The target is a non-specific lipid-transfer protein from Linum, or possibly one domain of it: MISQSATRSDAAVVGCNDVRSKAGPCLSYAEGKGDQNTVPPACCDGMRNISAEAKTVEDKKGVCNCLRQVFQMFKKGLVDSWLQQIPGRCGVDVPFKLSIDADCDRFDIETPLV

The starting design is a minibinder of 75 residues: SDEQFENLIALVIRMLDKLAEEVKGGSDDDKAIFRRAVKIYEEIKKNPDSDDKEQKFDEVFKIMPQLKQLLDEKQ

The two are predicted to dock like this:
């Protein structure tokens, strides 16, 4: 095993490919080109599944890091305000900020994510 | 699952399309990395039931952002 396990527990999380597969459908909306009021159902379903899977602070940090990698790849084409609206528009309580530049090292479980 | 696989493939395609445009201005080494990513994608598509497809996804999702960074540094 490579020693990357010492980088907190992001390696113990829901796997990054699982996260990628669930968040990928959000990219078409996050580009800001369509109807702002209509988040793709696959995006909302993915966010709902990720929220249900990320139970610990370590899970949440791992998910955050996986998502940041995906969004950074497309950052020049993404509209961060649309990305941030996804949890609210989907009616999903996502326990982390959905953003291109999310701070994955600062997770307060006691602080509601809105 | 079949849905997970399709979503990952769609994401890989989207990343490759982004890189394909940008790599045109890259070095021969940059283009070789891009061809490596394409080859991994093709291997995944050819053998979707392969025991190592997860590792291939991990590899392609590692090298594509690395290539992006190299191309961005040449701006």

The site lies on target helices, where a hydrophobic patch of L27, V70, M73 and F74 is accompanied by the polar residues N17, R20, S21, E31 and Q69. Binder helix 1 covers the patch and reaches S21 and E31, while helix 3 meets target N17, R20, Q69 and M73. All structures and outcomes here come from computation, with none measured by experiment. Each step mutates the parent sequence, meaning the best design so far, and is compared with it.

## Step 1: L8V and D72N

Binder L8, in helix 1, rests against target N17, R20 and S21, whereas binder D72, in helix 3, has no stable partner. The variant scores far below the parent sequence and cannot be placed on the target with confidence. Valine is shorter than leucine and less suited to a helix, which may explain the loss, although the two mutations are not separated.

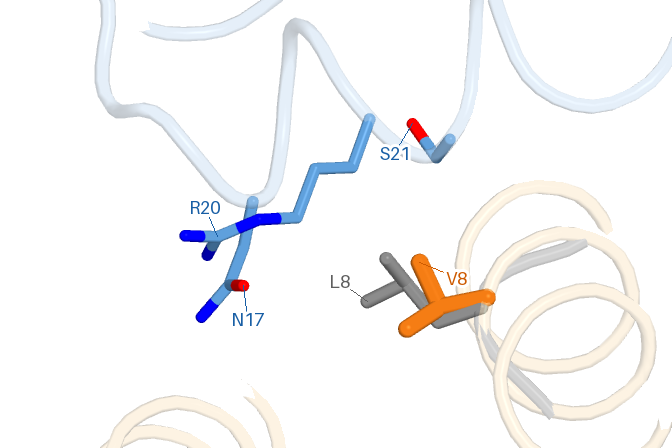
L8V overlaid on the earlier pose beside target N17, R20 and S21, with the old side chain gray, the new one orange and target residues blue. Only one of the repeated predictions is pictured each time, with dashes for its possible hydrogen bonds; only those that persist from model to model count as bonds in the text.

## Step 2: N47H

Binder N47 lies in a loop and makes no persistent contact with the target. With histidine here, predicted affinity is higher, and N47H is carried forward. The histidine also lacks a partner, so the contacts do not explain the gain.

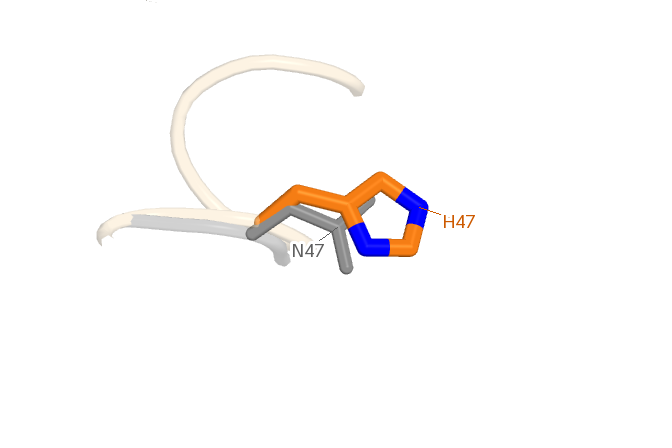
N47H, with no target residue near enough to be drawn.

## Step 3: D51P

D51 is another binder loop residue without a regular target partner. Proline is predicted to destabilize the complex and is discarded. It makes no contact itself, but binder R14 now lies near the like-charged target K33. A stiffer loop might shift the helices and produce this repulsion.

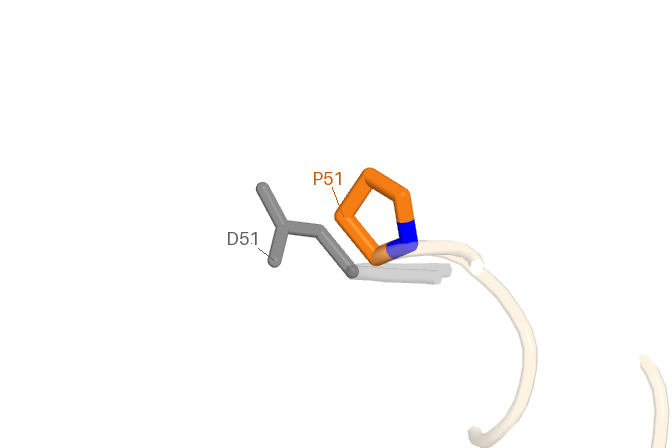
D51P, with no target residue within drawing distance.

## Step 4: Q4K, D58E and E73A

Binder Q4, in helix 1, touches target S21. In helix 3, D58 hydrogen-bonds to target N17 and E73 has no lasting contact. Predicted affinity is about unchanged, so the parent sequence stays. K4 now reaches target N17 and forms a salt bridge with target D18, while E58 keeps the hydrogen bond and pairs with target R20. These bridges may only repay the cost of desolvating and ordering flexible side chains.

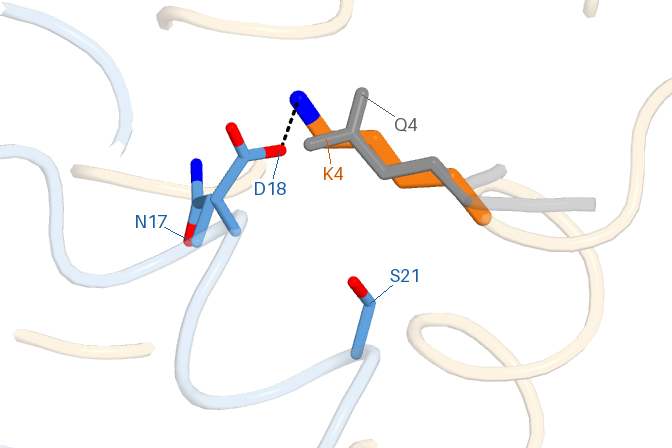
Q4K beside target N17, D18 and S21.

## Step 5: R14T, L19M and F61I

In binder helix 1, R14 lies along target L27 and F74 and forms a salt bridge with E31, while L19 touches target M73. Binder F61, in helix 3, leans on target R20. Predicted affinity is far lower, and no reliable binding mode emerges. Threonine has neither the reach nor the charge of arginine, but any of the three mutations could be responsible.

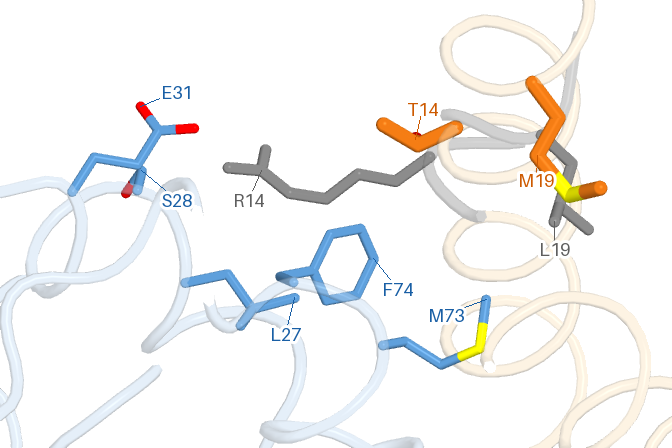
R14T and L19M overlaid on the earlier pose, with target L27, S28, E31, M73 and F74.

## Step 6: F61L

Here the binder ring that lies against target R20 is replaced on its own. The mutation is predicted to destabilize the complex greatly. Leucine only grazes target N17, the pose shifts, and helix 3 loses contacts with target N17 and Q69. The flat face of phenylalanine suits an arginine side chain and probably helps hold this helix in position.

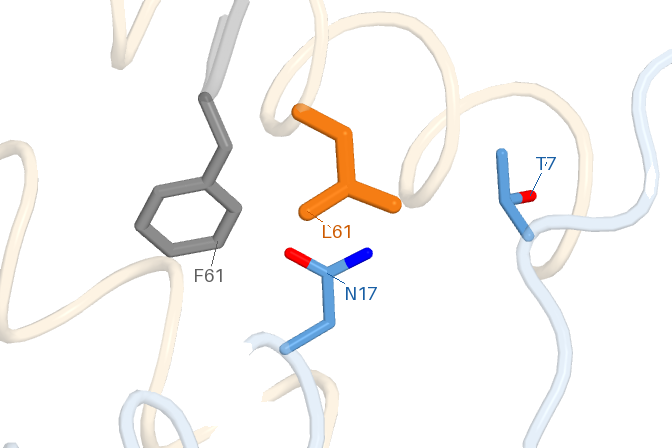
F61L with target T7 and N17, the old binder overlaid on the new pose.

## Step 7: M64S

Binder M64, in helix 3, makes only glancing contact with target M73. The serine variant scores far below the parent sequence. Binder E54 and D58 gain polar contacts with target N17 and R20, but binder L11 loses target V70 and binder L19 loses target M73. The methionine may therefore support the hydrophobic face from behind, a role that a small polar residue cannot fill.

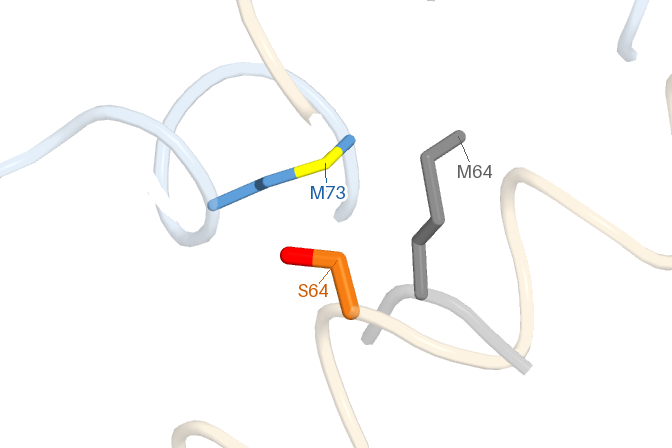
M64S beside target M73.

## Step 8: M15K

Binder M15, in helix 1, sits among target V70, M73 and F74. With lysine, predicted affinity is much lower. The binder's placement becomes uncertain, plausibly because a charge would have to be buried among nonpolar side chains.

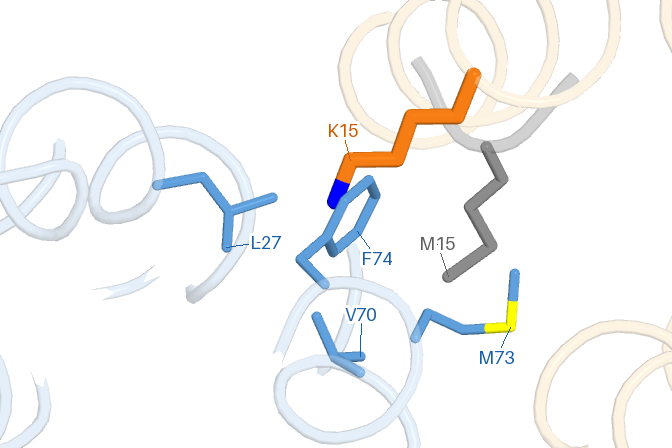
M15K overlaid on the earlier pose, with target L27, V70, M73 and F74.

## Step 9: F61M and P65L

In binder helix 3, F61 contacts target R20, and P65 contacts target Q69 and M73. The pair scores below the parent sequence. M61 merely brushes target N17 and R20, and L65 retains only Q69. Helix 1 gains contacts with target P25 and F74, but binder L8 leaves R20 and binder E54 leaves N17. Loss of the ring is a likely contributor, as in step 6.

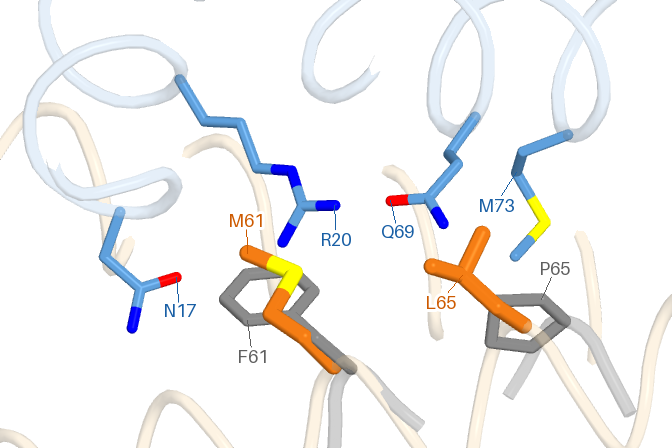
P65L and F61M with target N17, R20, Q69 and M73.

## Step 10: Q4M, R14W and F61W

Binder Q4 meets target S21, R14 meets target L27, E31 and F74, and F61 meets target R20. Together the mutations are predicted to destabilize the complex severely. M4 adds target D18, W14 reaches target L78 and trades the E31 salt bridge for a hydrogen bond, and W61 adds a hydrogen bond to target N17. Binder L11, however, loses target V70 and F74. The bulky tryptophans may prop helix 1 away from the patch.

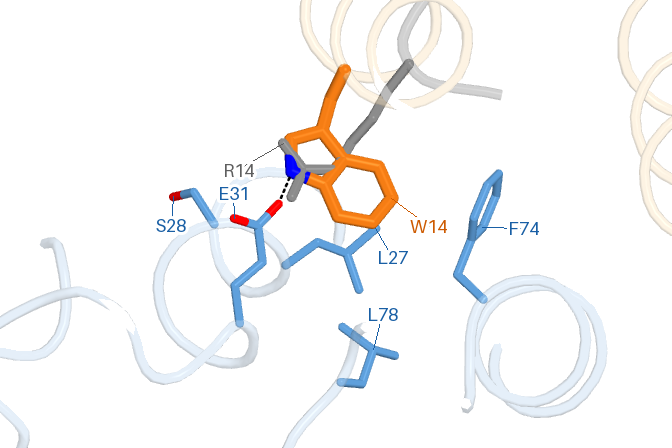
R14W with target L27, S28, E31, F74 and L78.

## Step 11: L19A

Binder L19 rests on target M73. Predicted affinity is far lower with alanine, which no longer reaches the target. Although binder D58 gains a salt bridge with target R20, binder L11 loses target V70 and binder P65 loses target Q69. As in step 7, a new charge pair seems a poor substitute for hydrophobic packing.

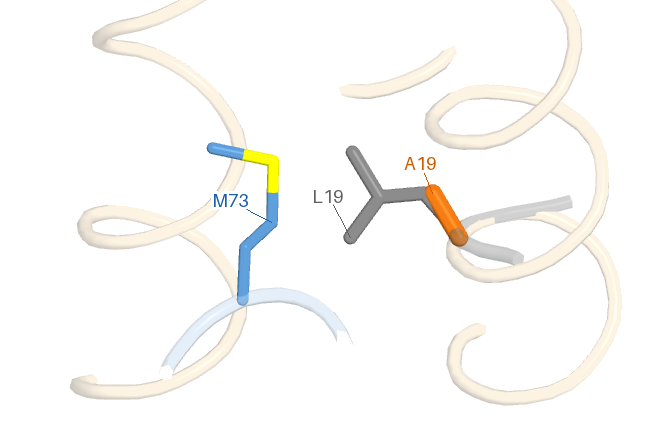
L19A beside target M73.

## Step 12: E54K and F61N

In binder helix 3, E54 touches and hydrogen-bonds to target N17, while F61 covers target R20. The variant scores far below the parent sequence, with no dependable placement. Disturbing both contacts probably leaves this helix poorly anchored, though the share due to E54K is unknown.

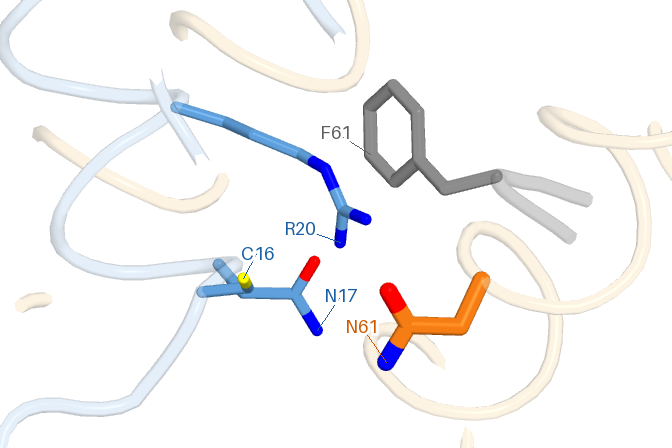
F61N overlaid on the earlier pose, with target C16, N17 and R20.

## Step 13: M15Y and D58E

Binder M15 contacts target V70, M73 and F74, and binder D58 hydrogen-bonds to target N17. Predicted affinity is much lower, and no convincing pose is found. Since D58E was part of a neutral combination in step 4, suspicion falls on the tyrosine, whose rigid ring and hydroxyl may not fit the patch.

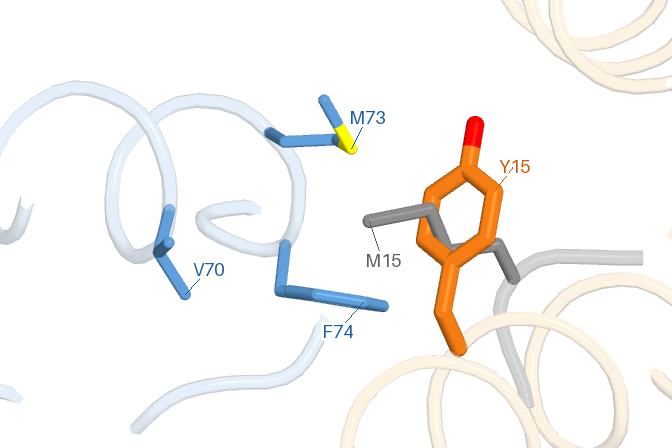
M15Y with target V70, M73 and F74.

## Step 14: Q4A, M15A and P65N

Binder Q4 touches target S21, M15 touches target V70, M73 and F74, and P65 touches target Q69 and M73. The combination is predicted to stabilize the complex, and all three mutations join N47H in the parent sequence. A4 scarcely reaches S21, A15 retains M73 and F74, and N65 hydrogen-bonds to Q69. Salt bridges appear from binder D58 to target R20 and from binder D72 to target K75.

Alanine at position 15 brings neither lysine's charge nor tyrosine's bulk, and removing proline may let helix 3 settle more favorably. No single mutation can be credited.

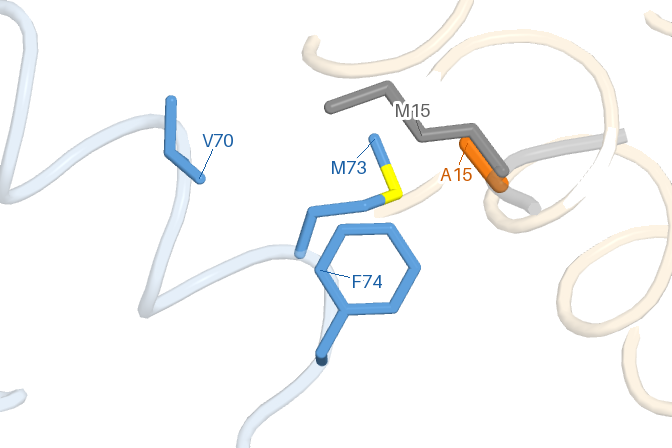
M15A with target V70, M73 and F74.

## Step 15: K18V and I40V

Binder K18, in helix 1, only skims target F74, and I40, in helix 2, has no consistent target contact. The variant scores above the parent sequence and replaces it. V18 now sits against F74, and binder E22 gains a salt bridge with target K76. Extending the hydrophobic face is a plausible cause, although V40, still without a partner, might contribute through the fold.

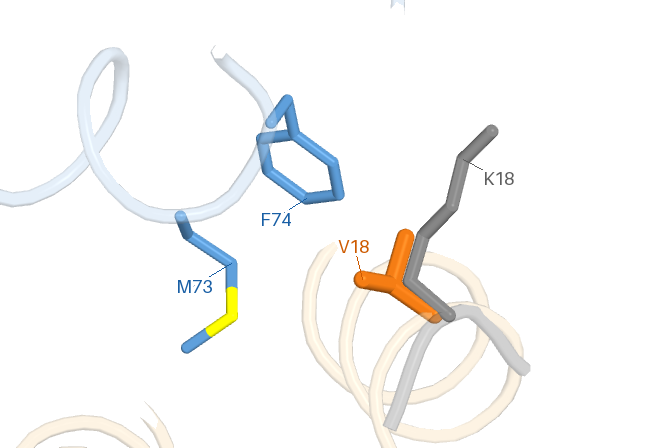
K18V beside target M73 and F74.

## Step 16: D58E

Binder D58, which hydrogen-bonds to target N17, is now lengthened on its own. Predicted affinity is essentially the same, and aspartate is retained. Glutamate makes only marginal contact with N17, suggesting that this hydrogen bond contributes little in this background.

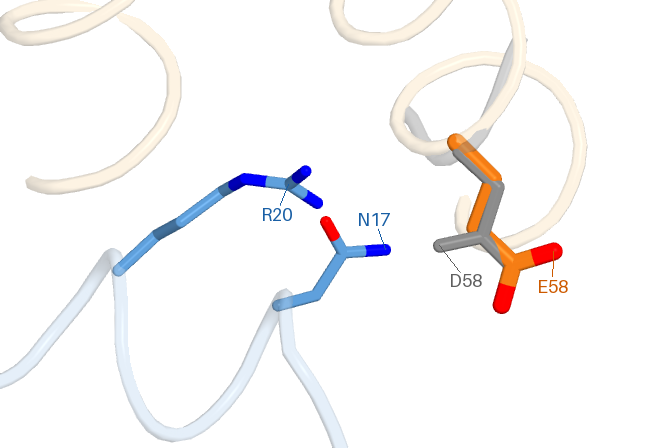
D58E beside target N17 and R20.

## Step 17: L8Q, A15L and L19Y

Along binder helix 1, L8 contacts target N17, R20 and S21, A15 contacts target M73 and F74, and L19 contacts M73. Predicted affinity is lower, so the mutations are dropped. All three positions keep their partners, and hydrogen bonds form from Q8 to N17 and R20 and from Y19 to the M73 backbone. However, binder V18 loses target F74, binder N65 loses its bond to target Q69, and binder R14 approaches the positive target K33. The larger residues at 15 and 19 may displace their neighbors from the target.

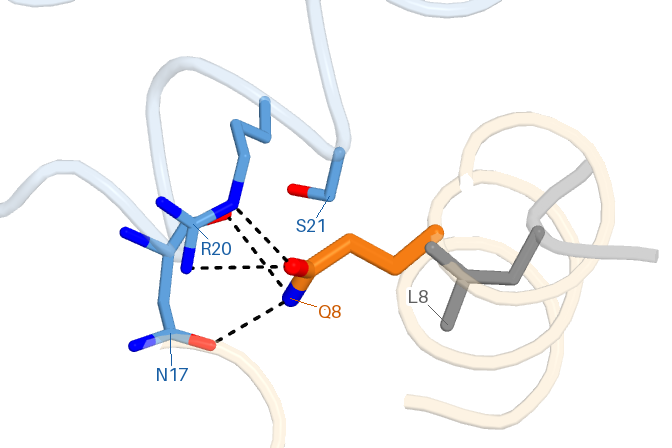
L8Q with target N17, R20 and S21.

## The resulting design

The best design carries Q4A, M15A, K18V, I40V, N47H and P65N, has a confidently predicted interface, and scores far above the start: SDEAFENLIALVIRALDVLAEEVKGGSDDDKAIFRRAVKVYEEIKKHPDSDDKEQKFDEVFKIMNQLKQLLDEKQ

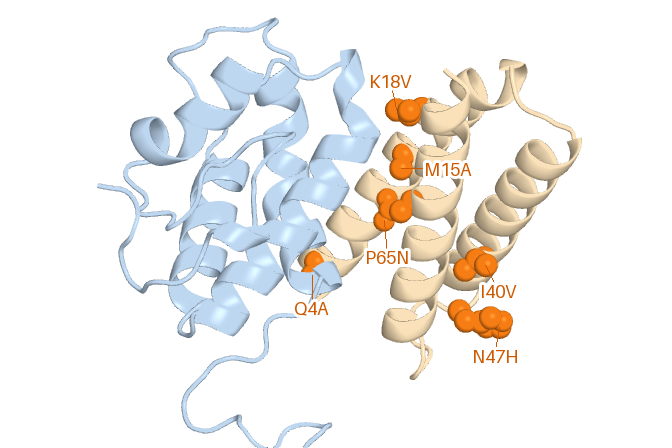
The whole final complex, with the target pale blue, the binder pale orange and side chains that differ from the start as orange spheres.

Against this target, the predictions favor a closely fitted hydrophobic face on binder helix 1. L11 covers target V70 and F74, a small nonpolar residue at 15 meets M73 and F74, valine at 18 adds to the cover on F74, and leucine at 19 holds M73. Binder L8 lies against target N17, R20 and S21, and binder R14 supplies both a long nonpolar stem and a charge for target E31, although neither was mutated alone.

On helix 3, the predictions favor phenylalanine at 61 against target R20, since every variant replacing it scores lower, and methionine over serine at 64. Polar residues complete the interface, with binder E54 and D58 at target N17, binder N65 at target Q69, binder D72 at target K75, and binder E22 and Q75 at target K76.

The predictions argue against a charge or a bulky ring at binder position 15, against shrinking 19 or 64, and against adding hydrogen bonds or salt bridges at the expense of packing on target V70, M73 and F74.